# Side-chain swaps in a nanobody against a Photobacterium DUF4303 protein

The starting design is a 117-residue nanobody that sits against an acidic face of a DUF4303 domain-containing protein from Photobacterium, using all three CDR loops and part of its framework. The structures and binding effects described here all come from computation, and none has been measured.

Target sequence: MNKLLFEKKLYDTFFIYINDITTEFNTVCGFALTIDSDFSIISPAFDLEENYIDNYNNDPSDYIYYRWSPGEWSYELYKSSIFNEVNFLLSELNKNYDDSSIFKNDIIDCISNVYNKLRINNVVSKNTILSFTITDTDEYEYEYELKVIYSGNRKKDYEQFYKWVLEL

Starting nanobody: DVQLVESGGGVVQPGGSLRLSCVASGYGVSLKSVGWYRQAPGKEREKVAHINADGRIKYADSAKGRFTISRDESKNTVYLQMNSLRPEDTAAYYCRARVYGSNLNYWGQGTLVTVSS

Modelled complex:
Amino acid sequence: MNKLLFEKKLYDTFFIYINDITTEFNTVCGFALTIDSDFSIISPAFDLEENYIDNYNNDPSDYIYYRWSPGEWSYELYKSSIFNEVNFLLSELNKNYDDSSIFKNDIIDCISNVYNKLRINNVVSKNTILSFTITDTDEYEYEYELKVIYSGNRKKDYEQFYKWVLEL
Amino acid sequence: DVQLVESGGGVVQPGGSLRLSCVASGYGVSLKSVGWYRQAPGKEREKVAHINADGRIKYADSAKGRFTISRDESKNTVYLQMNSLRPEDTAAYYCRARVYGSNLNYWGQGTLVTVSS
């Protein structure tokens, strides 16, 4: 099934990415995938503790924004070419859908399953968050972000993001 | 090399208005997120207004309804329109930005605002 092939490739790719980054960098405090609003390209991001601390020290009142927003992170798109095969499968999978809503829901389910599996298999440390962002999008895109973040994070961490969204 | 330069500060009476500008310069610079911060004598620096990386705007409670942040992408410039100014708004005002293609946050040198009768 093409959806299951995409999900497996995404997991394997992000697993390799996370290991490569944690080998190269100390003190990684967050990993994320980002996807454009047309769901055509998935890209990686990660944050270093020193960047989060700098953002926190300069704006502690909005620390949840900085913690969960890859646009404010140390690295977006760093070594993103490892995702080229994932993005090829994403484009091929899209061809099987007439309804873009159904396609997006299925991709979000795949990403959610990947995030849960990464957490369960201890691929990231307990204190490292897994964020997710749809770029260039409307307010409704937080429903997808909430689902993915719920799947990949401890309760205390995803409840923090949920509270921030409600207060928007 | 990215640089941020603030301008538009000055002395104004209570109830007056000022418009601050922050000009970003550098090869290929494009603002991702940007905000205005202030530091009054003897106090910690605090956020006043911010345009987030997703384009959403947030204000400190002390600024809501009086200050407006905006930007002009064609000029790589961010503005802070400050109306109904009060003596407690007296501070050095700084812009802080993150730009596409960099993993750093940048600060301007600041512009001084004094509100006094």
């Amino acid at each position: 099934m093409n959806k299951l092939l995409f999900e497996k490739k995404l997991y394997d790719t992000f697993f390799i990415y996370i290991n490569d980054i944690t080998t190269e960098f100390n003190t990684v405090c967050g990993f994320a995938l980002t996807i454009d609003s047309d769901f055509s390209i998935i890209s990686p991001a990660f944050d270093l503790e020193e960047n989060y601390i700098d953002n926190y020290n300069n704006d502690p009142s909005d620390y949840i924004y900085y913690r969960w927003s890859p646009g404010e992170w140390s690295y977006e798109l760093y070594k993103s070419s490892i995702f080229n095969e994932v993005n090829f499968l994403l484009s091929e999978l899209n061809k099987n859908y007439d309804d873009s809503s159904i396609f997006k829901n299925d991709i979000i389910d795949c990403i959610s399953n990947v995030y849960n599996k990464l957490r369960i298999n201890n691929v990231v440390s307990k204190n490292t968050i897994l964020s997710f962002t749809i770029t260039d999008t409307d307010e409704y895109e937080y429903e997808y972000e909430l689902k993915v973040i719920y799947s990949g994070n401890r309760k205390k961490d995803y409840e923090q993001f949920y509270k921030w969204v409600l207060e928007l | 090399d990215v640089q941020l330069v603030e301008s538009g500060g000055g002395v104004v009476q209570p109830g007056g208005s000022l418009r601050l500008s922050c000009v970003a310069s550098g090869y290929g610079v494009s603002l991702k997120s940007v905000g205005w911060y202030r530091q009054a004598p003897g106090k910690e620096r605090e956020k006043v207004a911010h345009i987030n990386a997703d384009g959403r705007i947030k204000y400190a409670d002390s600024a809501k309804g009086r200050f407006t942040i905006s930007r002009d992408e064609s000029k790589n410039t961010v503005y802070l329109q400050m109306n109904s100014l009060r003596p407690e708004d007296t501070a050095a005002y700084y812009c802080r930005a993150r730009v596409y293609g960099s993993n750093l946050n940048y600060w301007g040198q600041g512009t001084l605002v004094t509100v006094s009768s």

Numbering runs sequentially along each chain, not by an antibody scheme. The binder's K32, K47, K58 and R98 form salt bridges with target carboxylates, while its H50 and N52 lean on target Y65. Target E72 is held by both S33 of CDR1 and R98 of CDR3. Each round modifies the parent sequence, the best design so far.

## Round 1: N52S, R56S and R98L

Together, N52S, R56S and R98L are predicted to impair binding severely, and no reliable pose emerges. In the parent, binder N52 rests on target Y65, R56 grazes target Y142, and R98 pairs with target E72. Removing that charge pair is a plausible cause, but the swaps cannot be separated.

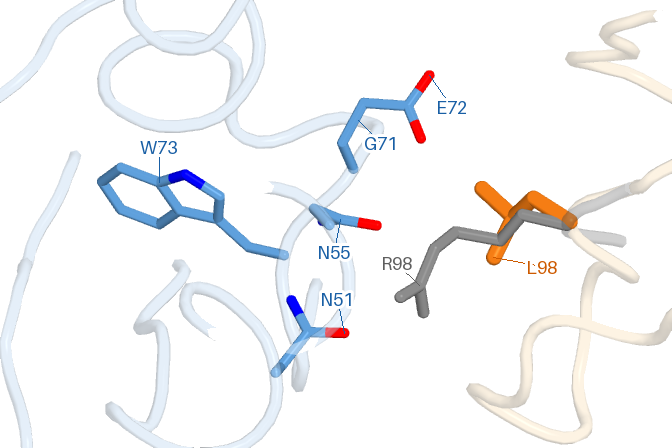
R98L laid onto the parent's pose, with the old side chain gray, the new one orange, and target N51, E72 and W73 blue. Throughout, dashed lines are the polar contacts of just the one model drawn; the text follows the consensus of the predictions, so the two can differ.

## Round 2: S33R

The predicted effect of S33R is strongly negative. The CDR1 serine hydrogen-bonds to target E72, whereas the arginine variant cannot be placed with confidence. The charge suits an acidic surface, so size is the likelier problem.

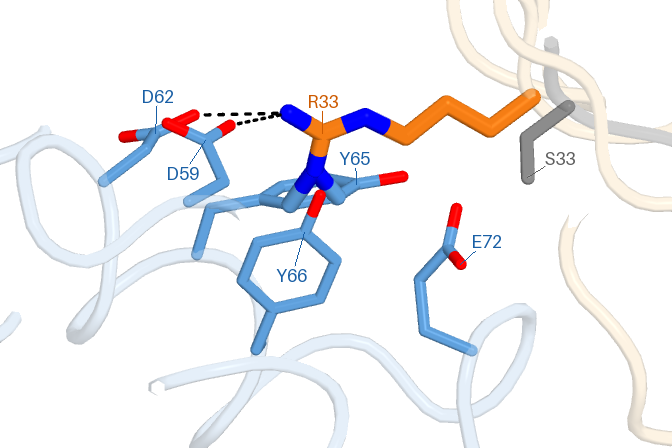
S33R beside target D59, D62, Y65, Y66 and E72.

## Round 3: A53Q, R56V and R96N

Combining A53Q, R56V and R96N is predicted to be very harmful and leaves the pose uncertain. Binder A53 lies against target G71, and R96 hydrogen-bonds to target N55. Glutamine may crowd the first site and asparagine may fall short of the second, though neither is tested alone.

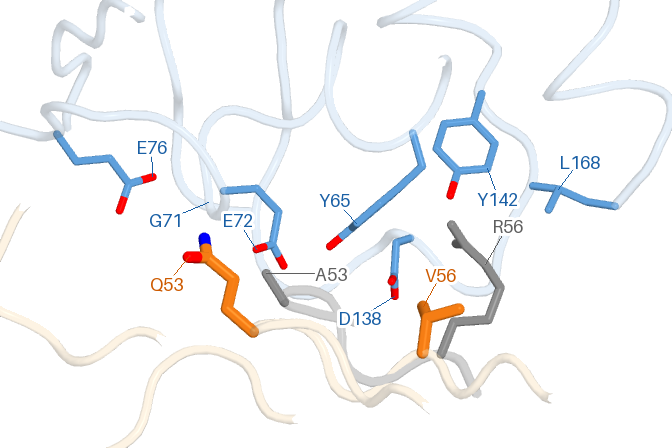
R56V and A53Q with target Y65, G71, E72 and Y142.

## Round 4: N105Y

N105Y is predicted to impair binding. This CDR3 asparagine hydrogen-bonds to D54 and N55 on a target helix, and tyrosine yields no dependable pose. A bulky ring probably cannot reproduce the small amide's geometry.

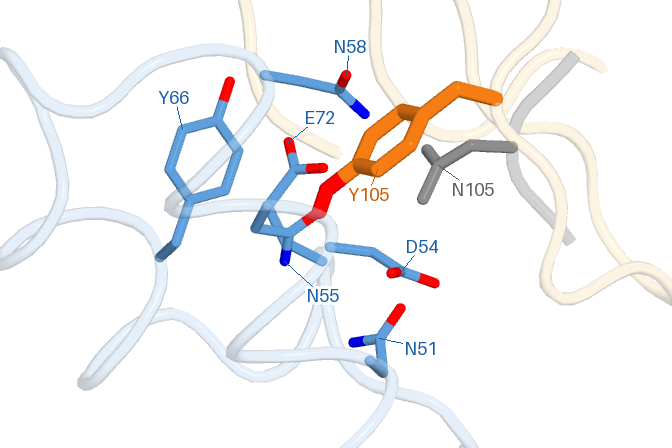
N105Y near target N51, D54, N55 and N58.

## Round 5: D54M

For D54M in the binder's CDR2, the predicted effect is negative. The aspartate only brushes target Y142 and the variant has no trustworthy pose, so the contacts do not explain the loss.

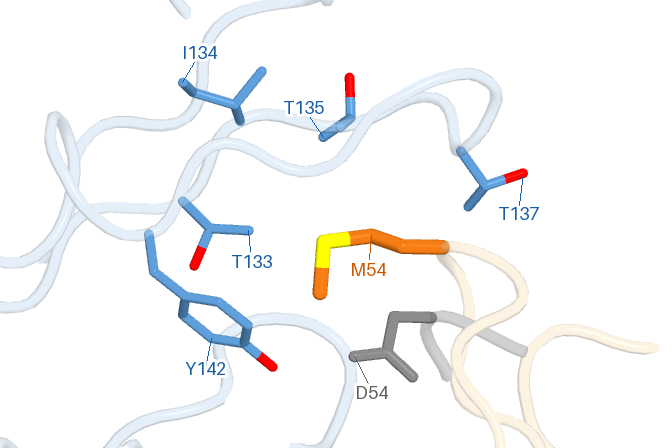
Binder D54M near target T133, T135, T137 and Y142.

## Round 6: A53V, I57T and R98K

A53V, I57T and R98K together are predicted to improve binding, and all three enter the parent sequence. K98 gives up arginine's salt bridge to target E72, but still lies against E72 and W73 and hydrogen-bonds to target N51. V53 only skims target G71, and T57 makes no lasting contact.

Elsewhere, binder Y37 settles against target N58, N103 reaches target Y75, and N105 trades target N55 for N51. This round alone cannot assign the credit.

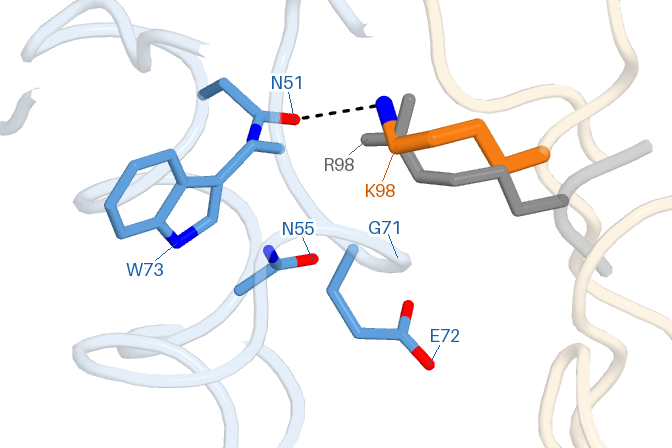
R98K among target N51, N55, E72 and W73.

## Round 7: N52Y

N52Y has a positive predicted effect and is carried forward. Where asparagine meets only target Y65, the tyrosine nestles against target D62, Y65 and Y66 and hydrogen-bonds to D59. The backbone of binder V53 also gains hydrogen bonds to target Y65 and E72.

A ring with a polar tip seems well matched to this aromatic, acidic patch, apparently outweighing losses such as binder H50's contact with target Y65.

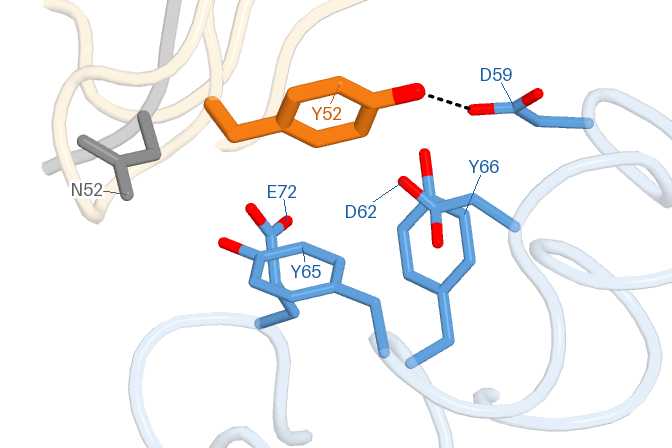
N52Y with target D59, D62, Y65 and Y66.

## Round 8: V53A

The reversion V53A is predicted to be very harmful. Alanine keeps the contact with target G71 and the backbone bond to E72, but loses the packing against E72 and the backbone bond to Y65. Binder Y52 and R56 also lose contacts with target D62. Valine's extra methyl groups may therefore brace much of CDR2 in this parent.

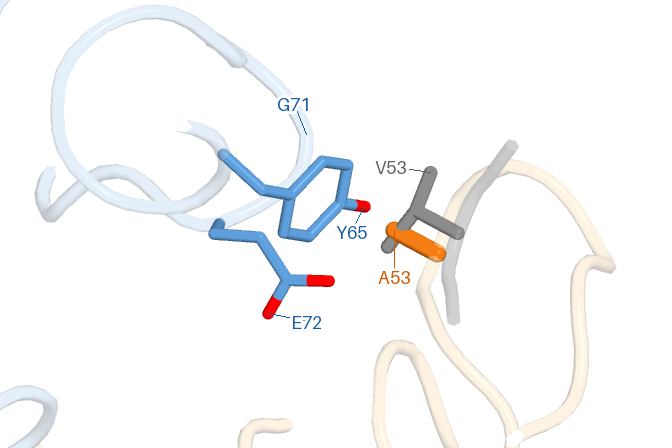
V53A against target Y65, G71 and E72.

## Round 9: D54L, R96N and N103L

With D54L, R96N and N103L, the predicted effect is strongly negative and no convincing pose remains. In the parent, binder D54 rests on target Y65, R96 forms a salt bridge with the target's own D54, and N103 hydrogen-bonds to target Y75. Disturbing any of these could contribute.

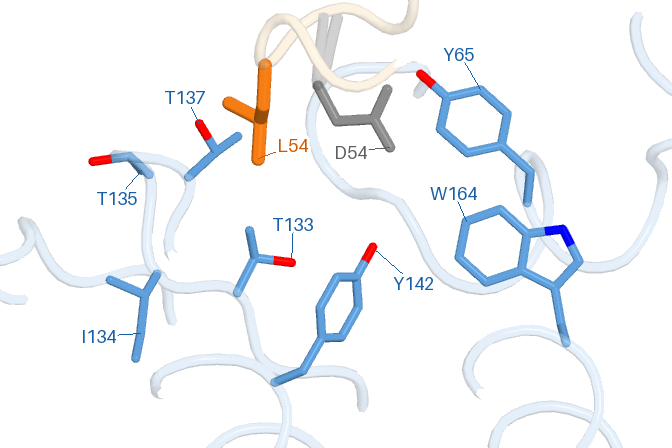
Binder D54L near target Y65, Y142 and W164.

## Round 10: Y52F, G55V and R56K

Y52F, G55V and R56K are jointly predicted to impair binding. Phenylalanine stays on target D62 and Y65 but has no hydroxyl for D59. Binder R56 pairs with target D62 and lies along Y65 and W164, whereas lysine moves to target Y140. Position 55 makes no steady contact either way, although replacing glycine could strain the loop. The blame remains unassigned.

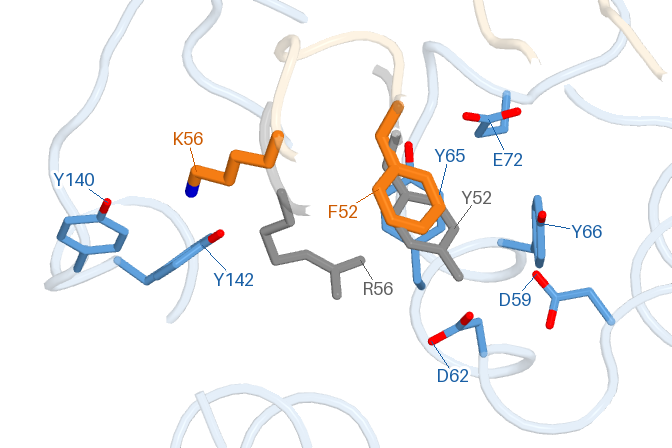
Y52F and R56K with target D59, D62, Y65 and Y140.

## Round 11: T57I

T57I is predicted to be harmless but no better, so the parent keeps threonine. Neither side chain holds the target steadily, which suggests that this position contributes little to the gain in round 6.

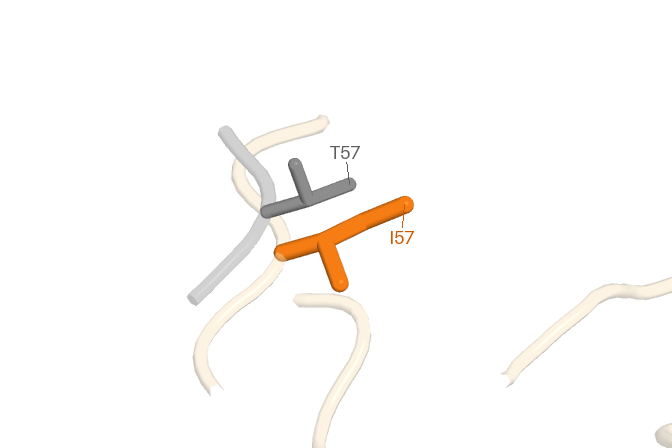
T57I, with no target residue near enough to draw.

## Round 12: S33T, T57I and L104V

The predicted effect of S33T, T57I and L104V is roughly neutral, and the parent stands. The nanobody adopts a different pose, in which T33 grazes target Y65 and E72 without serine's hydrogen bond, I57 meets target Y140, and V104 brushes target N58. New contacts may offset lost ones, so this says little about threonine's fit in the parent's pose.

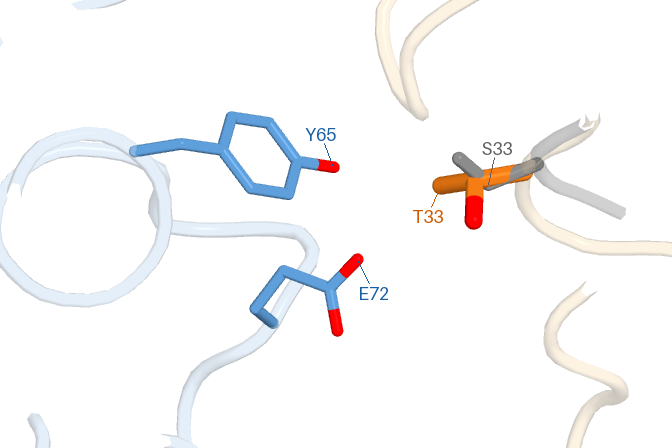
S33T beside target Y65 and E72, with the parent laid onto the new pose.

## Round 13: H50V

H50V is predicted to be harmful. The CDR2 histidine only lightly touches target D59 and Y66, and valine just reaches target D62. Yet the pose shifts, binder Y52 loses its bond to target D59, and Y37 leaves target N58. Histidine may serve mainly to position its neighbours.

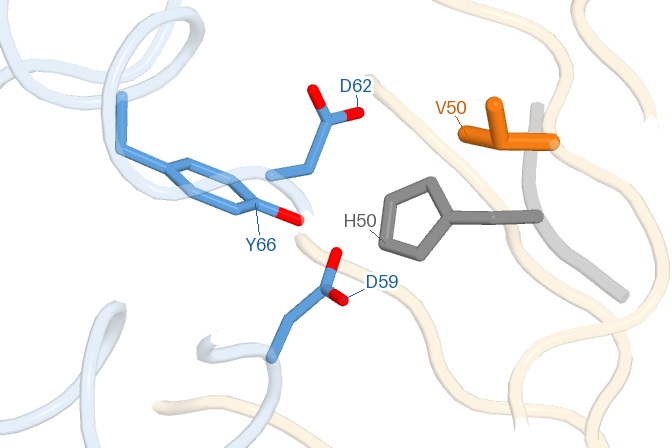
H50V near target D59, D62 and Y66.

## Round 14: S33T, D54E and R56L

S33T, D54E and R56L together are predicted to impair binding greatly, with the pose left unresolved. Leucine cannot replace binder R56's salt bridge to target D62. That is a reasonable suspect, but the other swaps may also disturb contacts with target E72 and Y65.

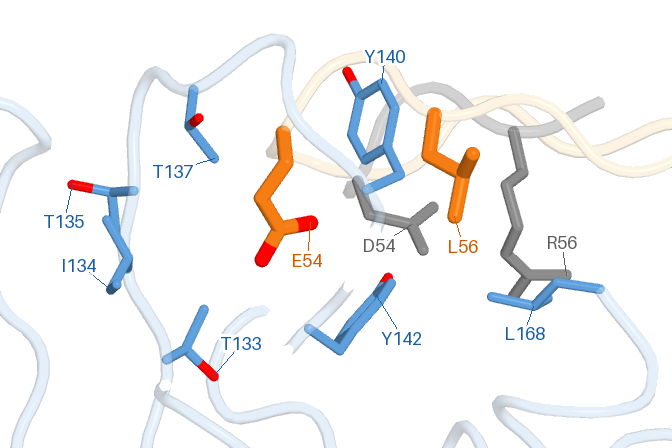
Binder R56L and D54E near target T135, Y140, Y142 and L168.

## Round 15: V53Y

V53Y has a large negative predicted effect. The ring lies against target Y65, S69 and G71, but the backbone bonds to Y65 and E72 disappear, and binder Y52 switches its hydrogen bond from target D59 to D62. With alanine also faring badly, the site appears to need an intermediate size.

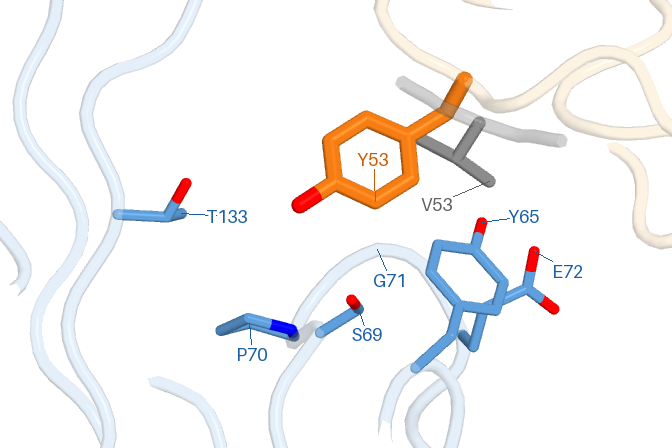
V53Y against target Y65, S69, G71 and E72.

## Round 16: R96S

R96S is predicted to be very harmful. The CDR3 arginine pairs with target D54, hydrogen-bonds to N55 and lies along N58, whereas serine scarcely reaches N58 and the pose shifts. Length and charge both seem important for spanning this helix, consistent with the poor showing of both variants carrying R96N.

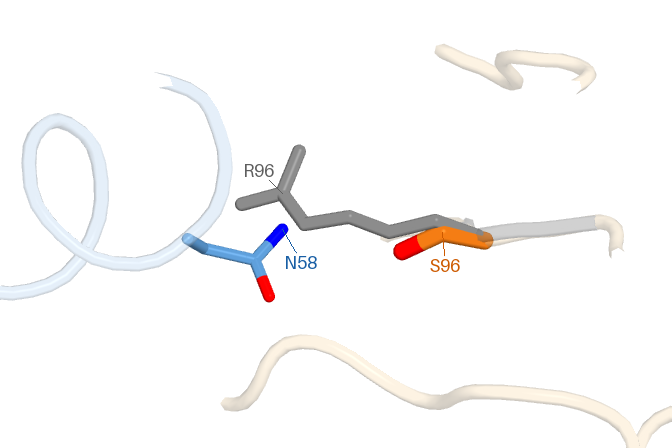
R96S beside target N58, with the parent laid onto the new pose.

## Round 17: S33I

S33I is predicted to impair binding sharply, and no credible pose is found. Isoleucine adds bulk and removes the hydroxyl that bonds to target E72. Taken with the arginine and threonine variants, this suggests a preference for a small polar residue.

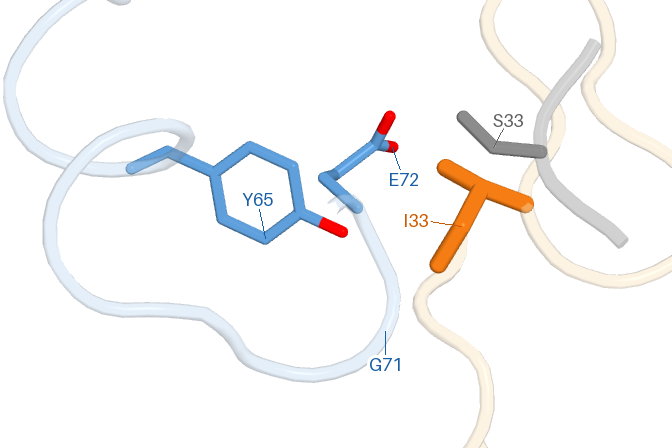
S33I near target Y65, G71 and E72.

## The best design and what the target wants

The best of the series is the round 7 design, which carries N52Y, A53V, I57T and R98K. It is predicted to bind far better than the start, although its modelled interface is only moderately confident.

Final nanobody: DVQLVESGGGVVQPGGSLRLSCVASGYGVSLKSVGWYRQAPGKEREKVAHIYVDGRTKYADSAKGRFTISRDESKNTVYLQMNSLRPEDTAAYYCRAKVYGSNLNYWGQGTLVTVSS

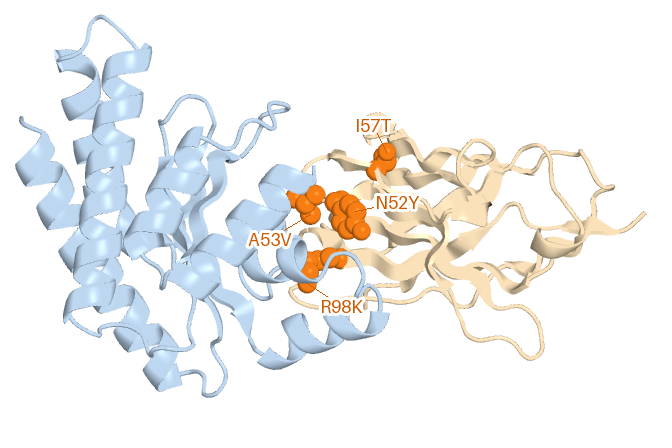
The whole final complex, with the target pale blue, the binder pale orange and the side chains that differ from the start as orange spheres.

The predictions favor a binder that meets the target's acidic residues with well-placed positive charges and surrounds target Y65 with closely fitted side chains. Single swaps support tyrosine at binder position 52, medium-sized valine at 53, long and cationic arginine at 96, and small polar serine at 33. They also favor keeping the binder's H50, D54 and N105, though each is tested alone against only one alternative. The evidence for binder R56, K98 and N103 is weaker because it comes from combined swaps, while position 57 accepts threonine or isoleucine.

The changes to avoid, by these predictions, are bulk at 33 or 105, shrinking or greatly enlarging 53, shortening 96, and replacing polar contact residues with hydrophobic ones. Even on this acidic surface, positive charge appears useful only where the side chain fits.